# A nanobody against a Streptomyces SAM-dependent methyltransferase

The target methyltransferase sequence, possibly a single domain of the protein: MGTPFDDSERRVWAGSNHVGRPRAALAELRRVTRPGGRIALTVWATPPAPGQALLGRAVQAAGVPRPPHLPTLAPEDDFPRTADGLTGLLRGAGLVRAGCRPLVWDHRTTPEEWWHGPAAGVATIGRIVTGQGPATTERIRRHFTALAAEFTEPDGALVLPHAALLAYGEVAGGDAEAGGGAEAGANRGDYDAR

The starting nanobody (VHH): QVQLQESGGGTVQPGGSLKLSCSAAPEFFRRLTAMGWFRQAPGQEREFVAGILLRSRATYYADSVKGRFTISRDNAMNAVYLQMNSVKAEDTAVYYCAATDSRDGRVTLDDYDYWGQGTQVTVSS

Predicted complex (target, then binder):
């Protein structure tokens, strides 16, 4: 029960270009949320926590360059992935009482499970891995296995620290307690159920 | 029964070192997912100093202490430590140990459930 709901969904929400127009998306969330309602979002911390960085380190160790054609946000849609940048993004969308705080956890899995996502093409790292030939993929896997030892417990479990930024704000002009907020449909509920 | 016990506070010269300790009963310590240190100077709000995820030992620091303070865990002693090096006058505060046993393992660094009573650290010539 203590693991994040779905690590692939967190990467999706963390801005691997799944929200290609973040300001427009926030404006729509504000529009459909009652006055006094609350909006929350998460993005992955930058730099990634050591456990999150494991697969990227394996790719780098194998000598695989970052593909130049991976999608990035247009400059006018981008924002700094910092507490101030996220808070500014929310305030720019018209939210009040905006804030941001770090959210951290240990994700428990196995080396086999963790490798399965990239090998199957999941997320940005999966696109990189599946874009390689078999020899390079095997080289990435060998580096992953070696680097995973740092996070592997005696029983074989892989314990991977993760970090995200949790940003939140409120739609102006209502009774702050009147009905709670609509969370974004992509939100998995506010972390910590406050 | 839940109890965090801080020790190691005291007076230290600027540029000096001090080590704080926070311990707990073994059965309580086993339930915890994260521990951290906070500090509060007179007239100020309590601020985060350092935190550690107990299983992975991943550590997190406030910018004001990065490179000078180290948080660590002692498996044998059911304790965490804060090693304070190169201390400055601005580090003078009451230091609080904090902990959480979050059941889903997710922790905001400012949202801990259990708190110690605090130990005074004074940096003076």
């Amino acid at each position: 029960m203590g693991t994040p709901f779905d690590d692939s969904e967190r990467r999706v929400w963390a801005g691997s270009n799944h929200v290609g127009r973040p300001r427009a998306a926030l404006a729509e969330l504000r529009r459909v949320t009652r006055p006094g309602g609350r909006i929350a979002l998460t993005v992955w911390a930058t730099p990634p926590a050591p456990g999150q960085a494991l697969l990227g380190r394996a790719v780098q160790a194998a000598g695989v360059p970052r593909p130049p054609h991976l999608p990035t946000l247009a400059p006018e849609d981008d924002f700094p992935r910092t507490a101030d940048g996220l808070t500014g993004l929310l305030r720019g969308a018209g939210l009040v009482r905006a804030g941001c705080r770090p959210l951290v956890w240990d994700h428990r899995t196995t080396p086999e499970e963790w490798w399965h996502g990239p090998a199957a093409g999941v997320a940005t790292i999966g696109r990189i891995v599946t874009g390689q030939g078999p020899a390079t993929t095997e080289r990435i896997r060998r580096h992953f296995t070696a680097l995973a030892a740092e996070f592997t417990e005696p029983d074989g479990a892989l314990v991977l620290p993760h970090a995200a930024l949790l940003a939140y704000g409120e739609v102006a002009g209502g009774d702050a307690e009147a009905g709670g907020g609509a969370e974004a449909g992509a939100n998995r509920g506010d972390y910590d159920a406050r | 029964q839940v109890q965090l016990q801080e020790s190691g506070g005291g007076t230290v010269q600027p540029g000096g070192s001090l080590k704080l300790s926070c311990s707990a009963a073994p059965e309580f310590f086993r339930r915890l997912t994260a521990m951290g240190w906070f500090r509060q100077a007179p007239g100020q709000e309590r601020e985060f100093v350092a935190g550690i995820l107990l299983r992975s030992r991943a550590t997190y620091y406030a910018d004001s202490v990065k490179g000078r303070f180290t948080i660590s865990r002692d498996n044998a002693m059911n304790a965490v430590y804060l090693q304070m090096n190169s201390v400055k006058a601005e580090d003078t505060a009451v230091y609080y140990c904090a902990a959480t046993d979050s059941r889903d393992g997710r922790v905001t660094l400012d949202d801990y459930d259990y708190w110690g009573q605090g130990t005074q650290v004074t940096v003076s010539s």

Residues are numbered sequentially along each chain, not by an antibody convention. All structures and binding effects here are computed rather than measured, and may be mistaken.

The site centres on a target strand running from Arg101 to Arg108, with Val159, Pro161 and the loop residue Glu153 nearby. The nanobody's CDR2 lies toward the Asp106 end of this strand and its CDR3 toward the Arg101 end. Each round is compared with the parent, the best design so far.

## CDR2 and the target strand

The first round puts glycine in place of the binder's Ala58 and phenylalanine in place of its Arg106. The variant comes out far behind in the prediction. In the parent, Ala58 touches target Pro161 and Arg106 lies against target Trp105. Glycine removes a methyl group and loosens the backbone, but the variant cannot be placed reliably, so neither substitution can be singled out.

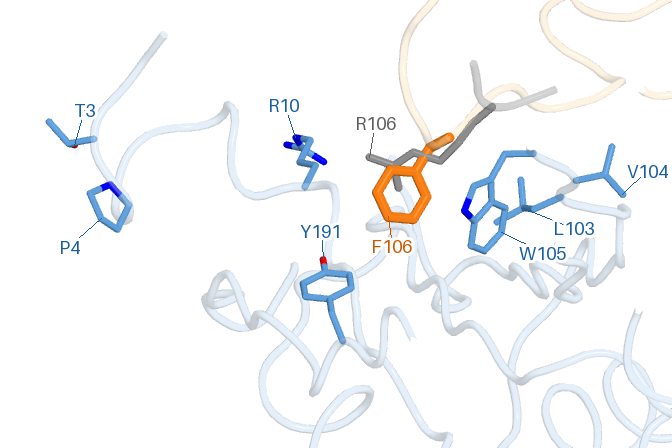
Phenylalanine in place of binder Arg106 near target Leu103 and Trp105, with the old side chain gray, the new one orange and target residues blue. In every panel, a dashed line is a polar contact in that particular model; the text goes by what most predictions agree on, which may be fewer bonds.

Round two places lysine at both Arg55 and Ser56 of the binder, and predicted affinity decreases sharply. Arg55 forms a salt bridge with target Glu153 despite the like charge of target Arg108 nearby, while Ser56 hydrogen-bonds to target Asp106. The new binding geometry is uncertain; lysine may imitate arginine's broad guanidinium group poorly and be too long for serine's place.

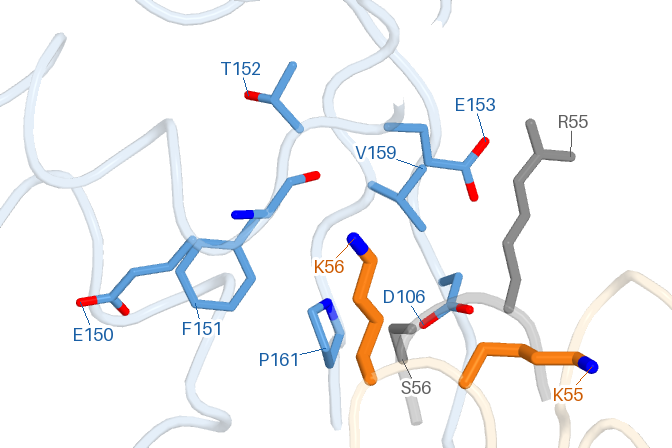
Lysines in place of binder Arg55 and Ser56, with target Asp106, Glu153 and Pro161.

Valine in place of the binder's Arg55, with arginine in place of Ser56, is expected to hurt badly. No dependable complex emerges. Valine cannot pair with target Glu153, and moving the positive charge one position along probably crowds the spot where serine meets target Asp106 and Pro161.

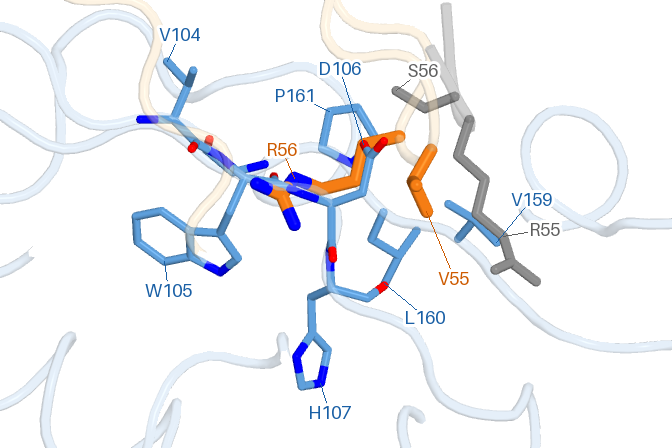
Valine and arginine in place of binder Arg55 and Ser56, overlaid on the parent's pose near target Asp106 and Pro161.

## CDR3 and target Arg101

Round four brings serine in place of the binder's Asp104 and alanine in place of Thr108, and underperforms in silico. Asp104 has no lasting target contact, whereas Thr108 rests against target Arg101. Alanine offers less surface there, a plausible cost, although the variant's position is unresolved.

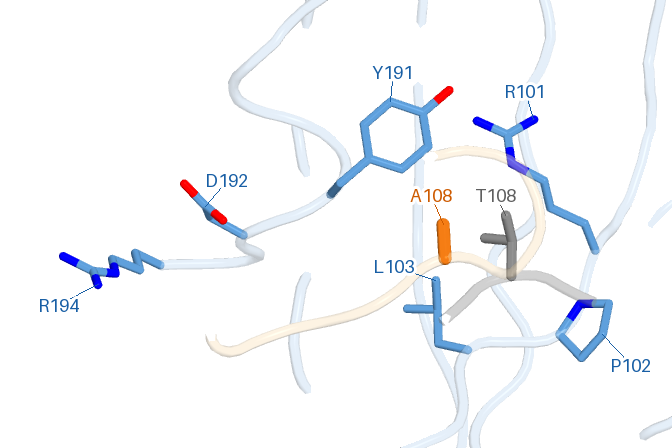
Alanine in place of binder Thr108, with target Arg101, Pro102 and Leu103.

With histidine in place of the binder's Arg55 and glutamate in place of Asp110, predicted affinity decreases. Both original residues form salt bridges, to target Glu153 and Arg101 respectively. Histidine is shorter than arginine and mostly neutral, while glutamate keeps its charge but carries it farther out. Either could matter, and the model is too uncertain to say which.

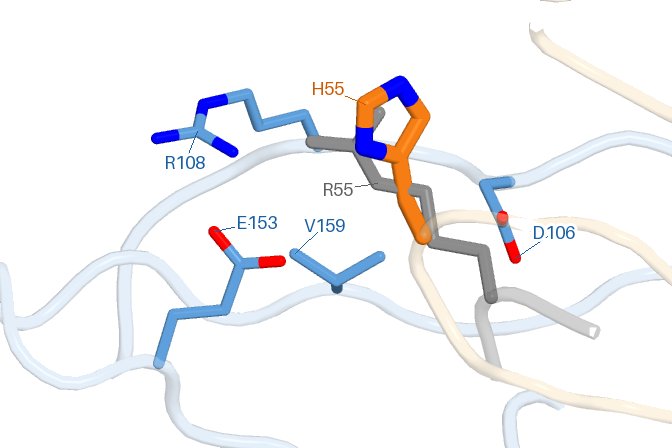
Histidine in place of binder Arg55, with target Arg108, Glu153 and Val159.

Round six introduces proline in place of the binder's Arg103 and phenylalanine in place of Thr108. The pair comes out far ahead in the prediction and becomes the parent. Where threonine touches only target Arg101, the aromatic ring also reaches the hydrophobic target residues Leu103 and Leu166. The nanobody shifts, its Leu109 gaining a backbone hydrogen bond with target Pro102 and its Asp111 a salt bridge with target Arg101. Binder position 103 makes no persistent contact before or after, but proline may stiffen the loop, so the credit belongs to the pair.

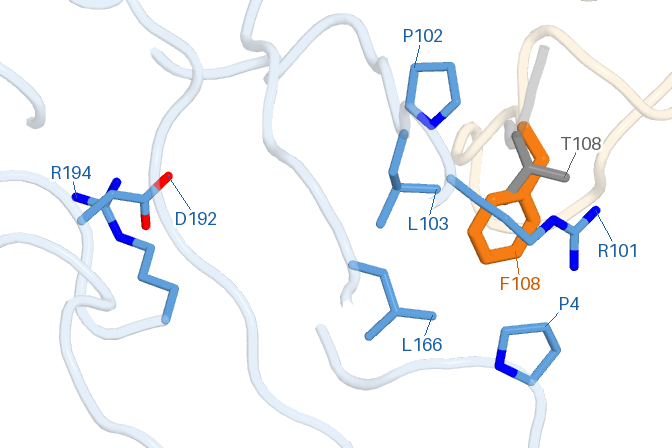
Phenylalanine in place of binder Thr108, with target Arg101, Leu103 and Leu166.

## Around target Trp105

Phenylalanine in place of the binder's Leu53 and asparagine in place of Arg106 are together expected to hurt greatly. Leu53 fits against target Val104, Trp105 and Asp106, and Arg106 also leans on that tryptophan. No trustworthy arrangement is found. A rigid ring may not fit leucine's space, and short, polar asparagine could cover little of the indole.

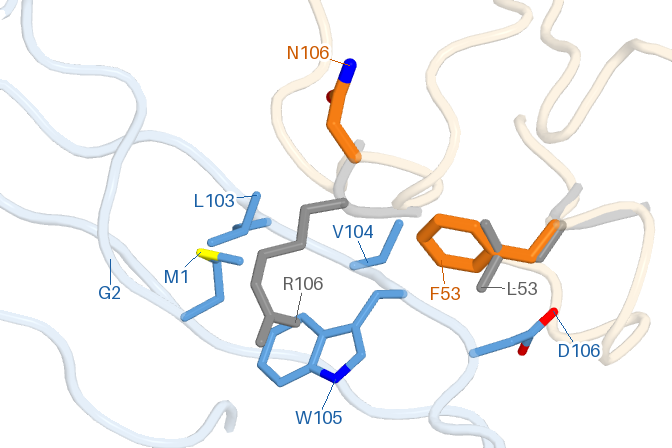
Phenylalanine and asparagine in place of binder Leu53 and Arg106, overlaid on the parent's pose near target Val104, Trp105 and Asp106.

Round eight tries threonine in place of the binder's Leu53 and lysine in place of Arg106. It falls far behind in the prediction, again without a settled geometry. Threonine offers the strand less nonpolar surface, and lysine lacks the flat group that arginine can lay against target Trp105. Leucine's size and shape may matter, though position 106 changes in both rounds.

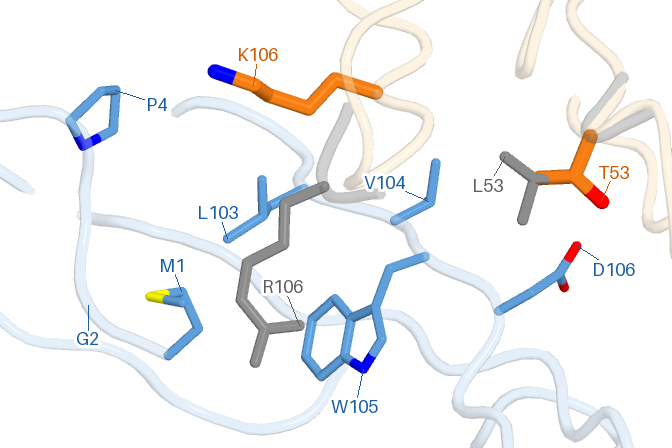
Threonine and lysine in place of binder Leu53 and Arg106, overlaid on the parent's pose near target Val104, Trp105 and Asp106.

Next come lysine in place of the binder's Arg55 and tryptophan in place of Asp104, and predicted affinity decreases steeply. The nanobody moves, and its new tryptophan reaches target Trp105. Lys55 touches target Asp106, but arginine's salt bridge to Glu153 and its contacts with target Arg108 and Val159 are gone. The added aromatic contact apparently does not repay those losses.

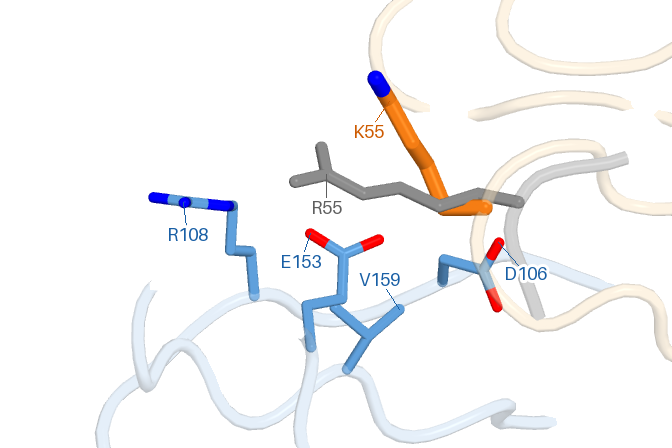
Lysine in place of binder Arg55, with target Asp106, Arg108, Glu153 and Val159.

Round ten puts phenylalanine in place of both Arg106 and Tyr112 of the binder. This variant outperforms the parent in silico and replaces it. Phe106 keeps the contact with target Trp105 and adds target Leu103, a good hydrophobic match. Position 112 stays without a consistent contact, and binder Arg55 stops nestling against target Arg108 and Val159. Phe106 is the likelier contributor, but it is never tested alone. Its poor showing in round one may reflect the accompanying glycine or the different parent.

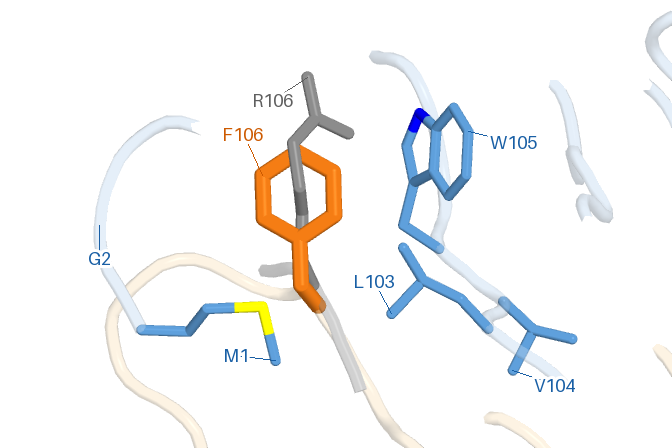
Phenylalanine in place of binder Arg106, with target Leu103, Val104 and Trp105.

## The strand from Val104 to Arg101

Leucine in place of the binder's Tyr60, alongside glutamate in place of Asp104, underperforms by a wide margin in silico. Tyr60 covers target Val104, which the shorter leucine may not reach. Asp104 has no regular target partner and the variant no credible placement, so contacts cannot explain glutamate's part.

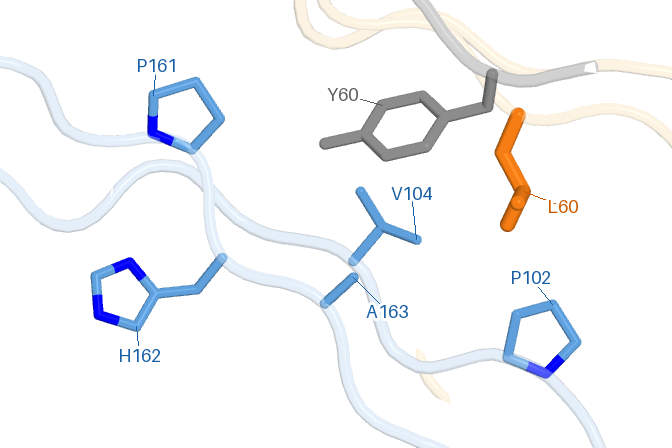
Leucine in place of binder Tyr60, with target Val104, Pro161 and Ala163.

In round twelve, glycine in place of the binder's Asp104 and proline in place of Val107 lower predicted affinity considerably. Val107 touches target Val104 and joins it through a backbone hydrogen bond. Proline has no amide hydrogen and restricts the backbone, so it may break this pairing, while glycine may loosen the loop. The resulting complex is poorly defined.

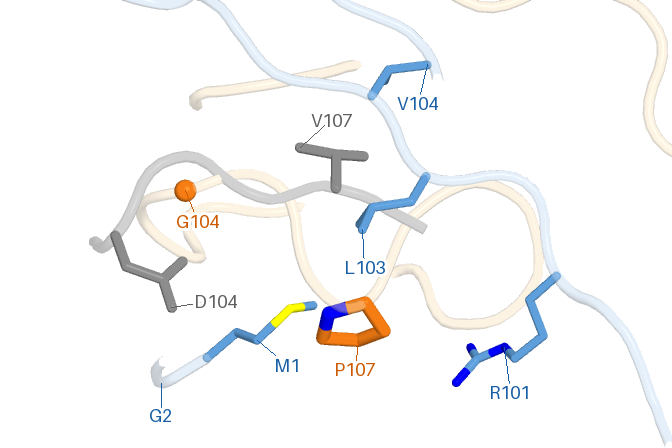
Glycine and proline in place of binder Asp104 and Val107, overlaid on the parent's pose near target Leu103 and Val104.

Alanine in place of the binder's Leu109, with glutamate in place of Asp111, comes out well behind in the prediction and has no clear binding mode. Besides its backbone hydrogen bond, Leu109 lays its side chain against target Pro102 and Val104. Alanine would leave much of that surface uncovered, and glutamate could misalign the salt bridge to target Arg101.

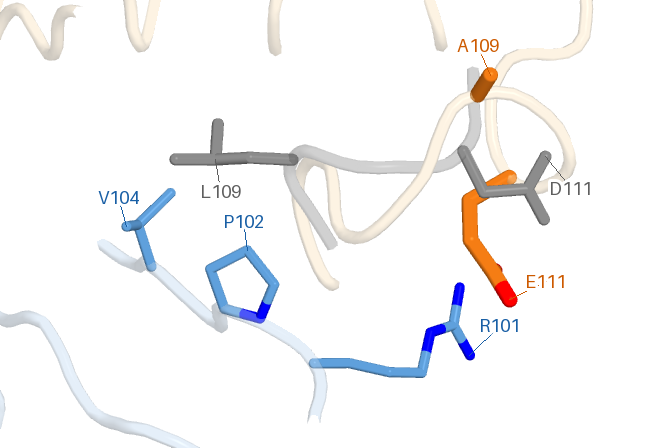
Alanine and glutamate in place of binder Leu109 and Asp111, overlaid on the parent's pose near target Arg101, Pro102 and Val104.

Round fourteen uses tyrosine in place of the binder's Asp110 and phenylalanine in place of Asp111, which is expected to hurt severely. Both aspartates pair with target Arg101. Neutral rings cannot form those salt bridges, which probably explains why no convincing complex appears.

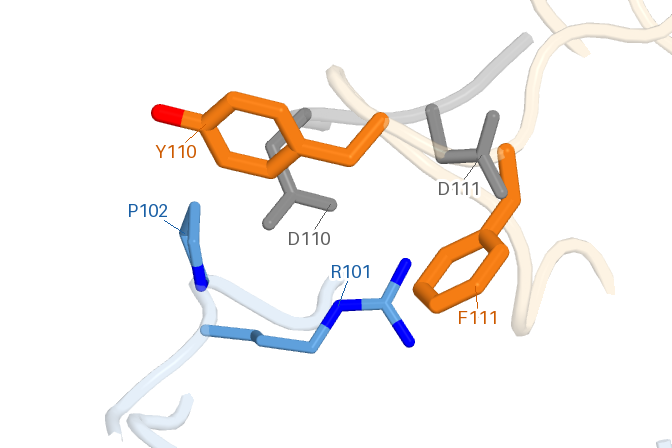
Tyrosine and phenylalanine in place of binder Asp110 and Asp111, overlaid on the parent's pose near target Arg101 and Pro102.

Threonine in place of the binder's Tyr60 and arginine in place of Leu109 strongly underperform in silico. Both original residues cover target Val104. The variant's orientation is doubtful, but threonine probably falls short, and arginine would bring positive charge to a nonpolar patch near target Arg101.

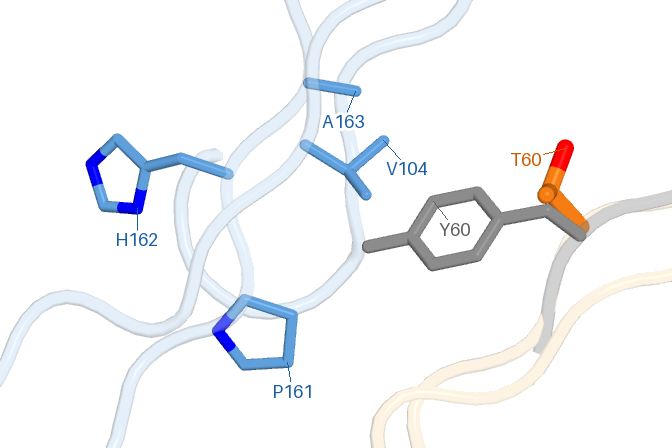
Threonine in place of binder Tyr60, overlaid on the parent's pose near target Val104, Pro161 and Ala163.

## The interface as a whole

The best design is the round ten variant, carrying Pro103, Phe106, Phe108 and Phe112. Its interface is modelled with confidence, and it is predicted to bind far better than the starting nanobody.

Its sequence: QVQLQESGGGTVQPGGSLKLSCSAAPEFFRRLTAMGWFRQAPGQEREFVAGILLRSRATYYADSVKGRFTISRDNAMNAVYLQMNSVKAEDTAVYYCAATDSPDGFVFLDDFDYWGQGTQVTVSS

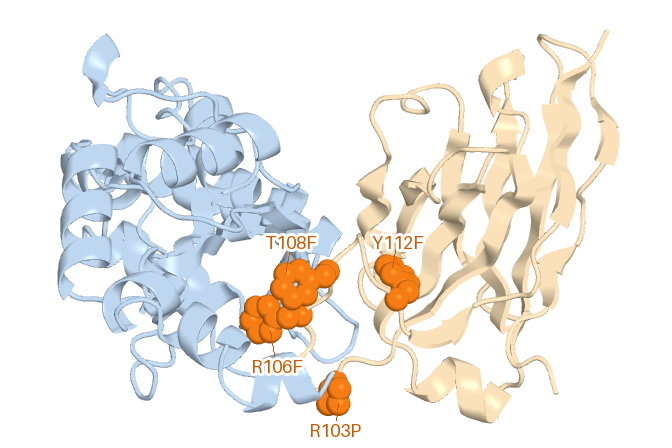
The final complex, with the target pale blue, the binder pale orange and side chains that differ from the start as orange spheres.

The predictions favor a binder that pairs its backbone with the target strand, through binder Val107 and Leu109, and covers the strand's hydrophobic side chains. Phenylalanines at binder positions 106 and 108 suit target Leu103, Trp105 and Leu166, while binder Leu53, Tyr60 and Leu109 surround target Val104. Polar partners flank this core: binder Asp110 and Asp111 for target Arg101, binder Arg55 for target Glu153, and the small binder Ser56 for target Asp106.

Since every substitution is tested with a partner, the cautions are inferences. The predictions argue against shrinking the hydrophobic residues, enlarging positions 53 or 56, placing proline at 107, or altering the salt-bridging residues, even when the replacement keeps the same charge.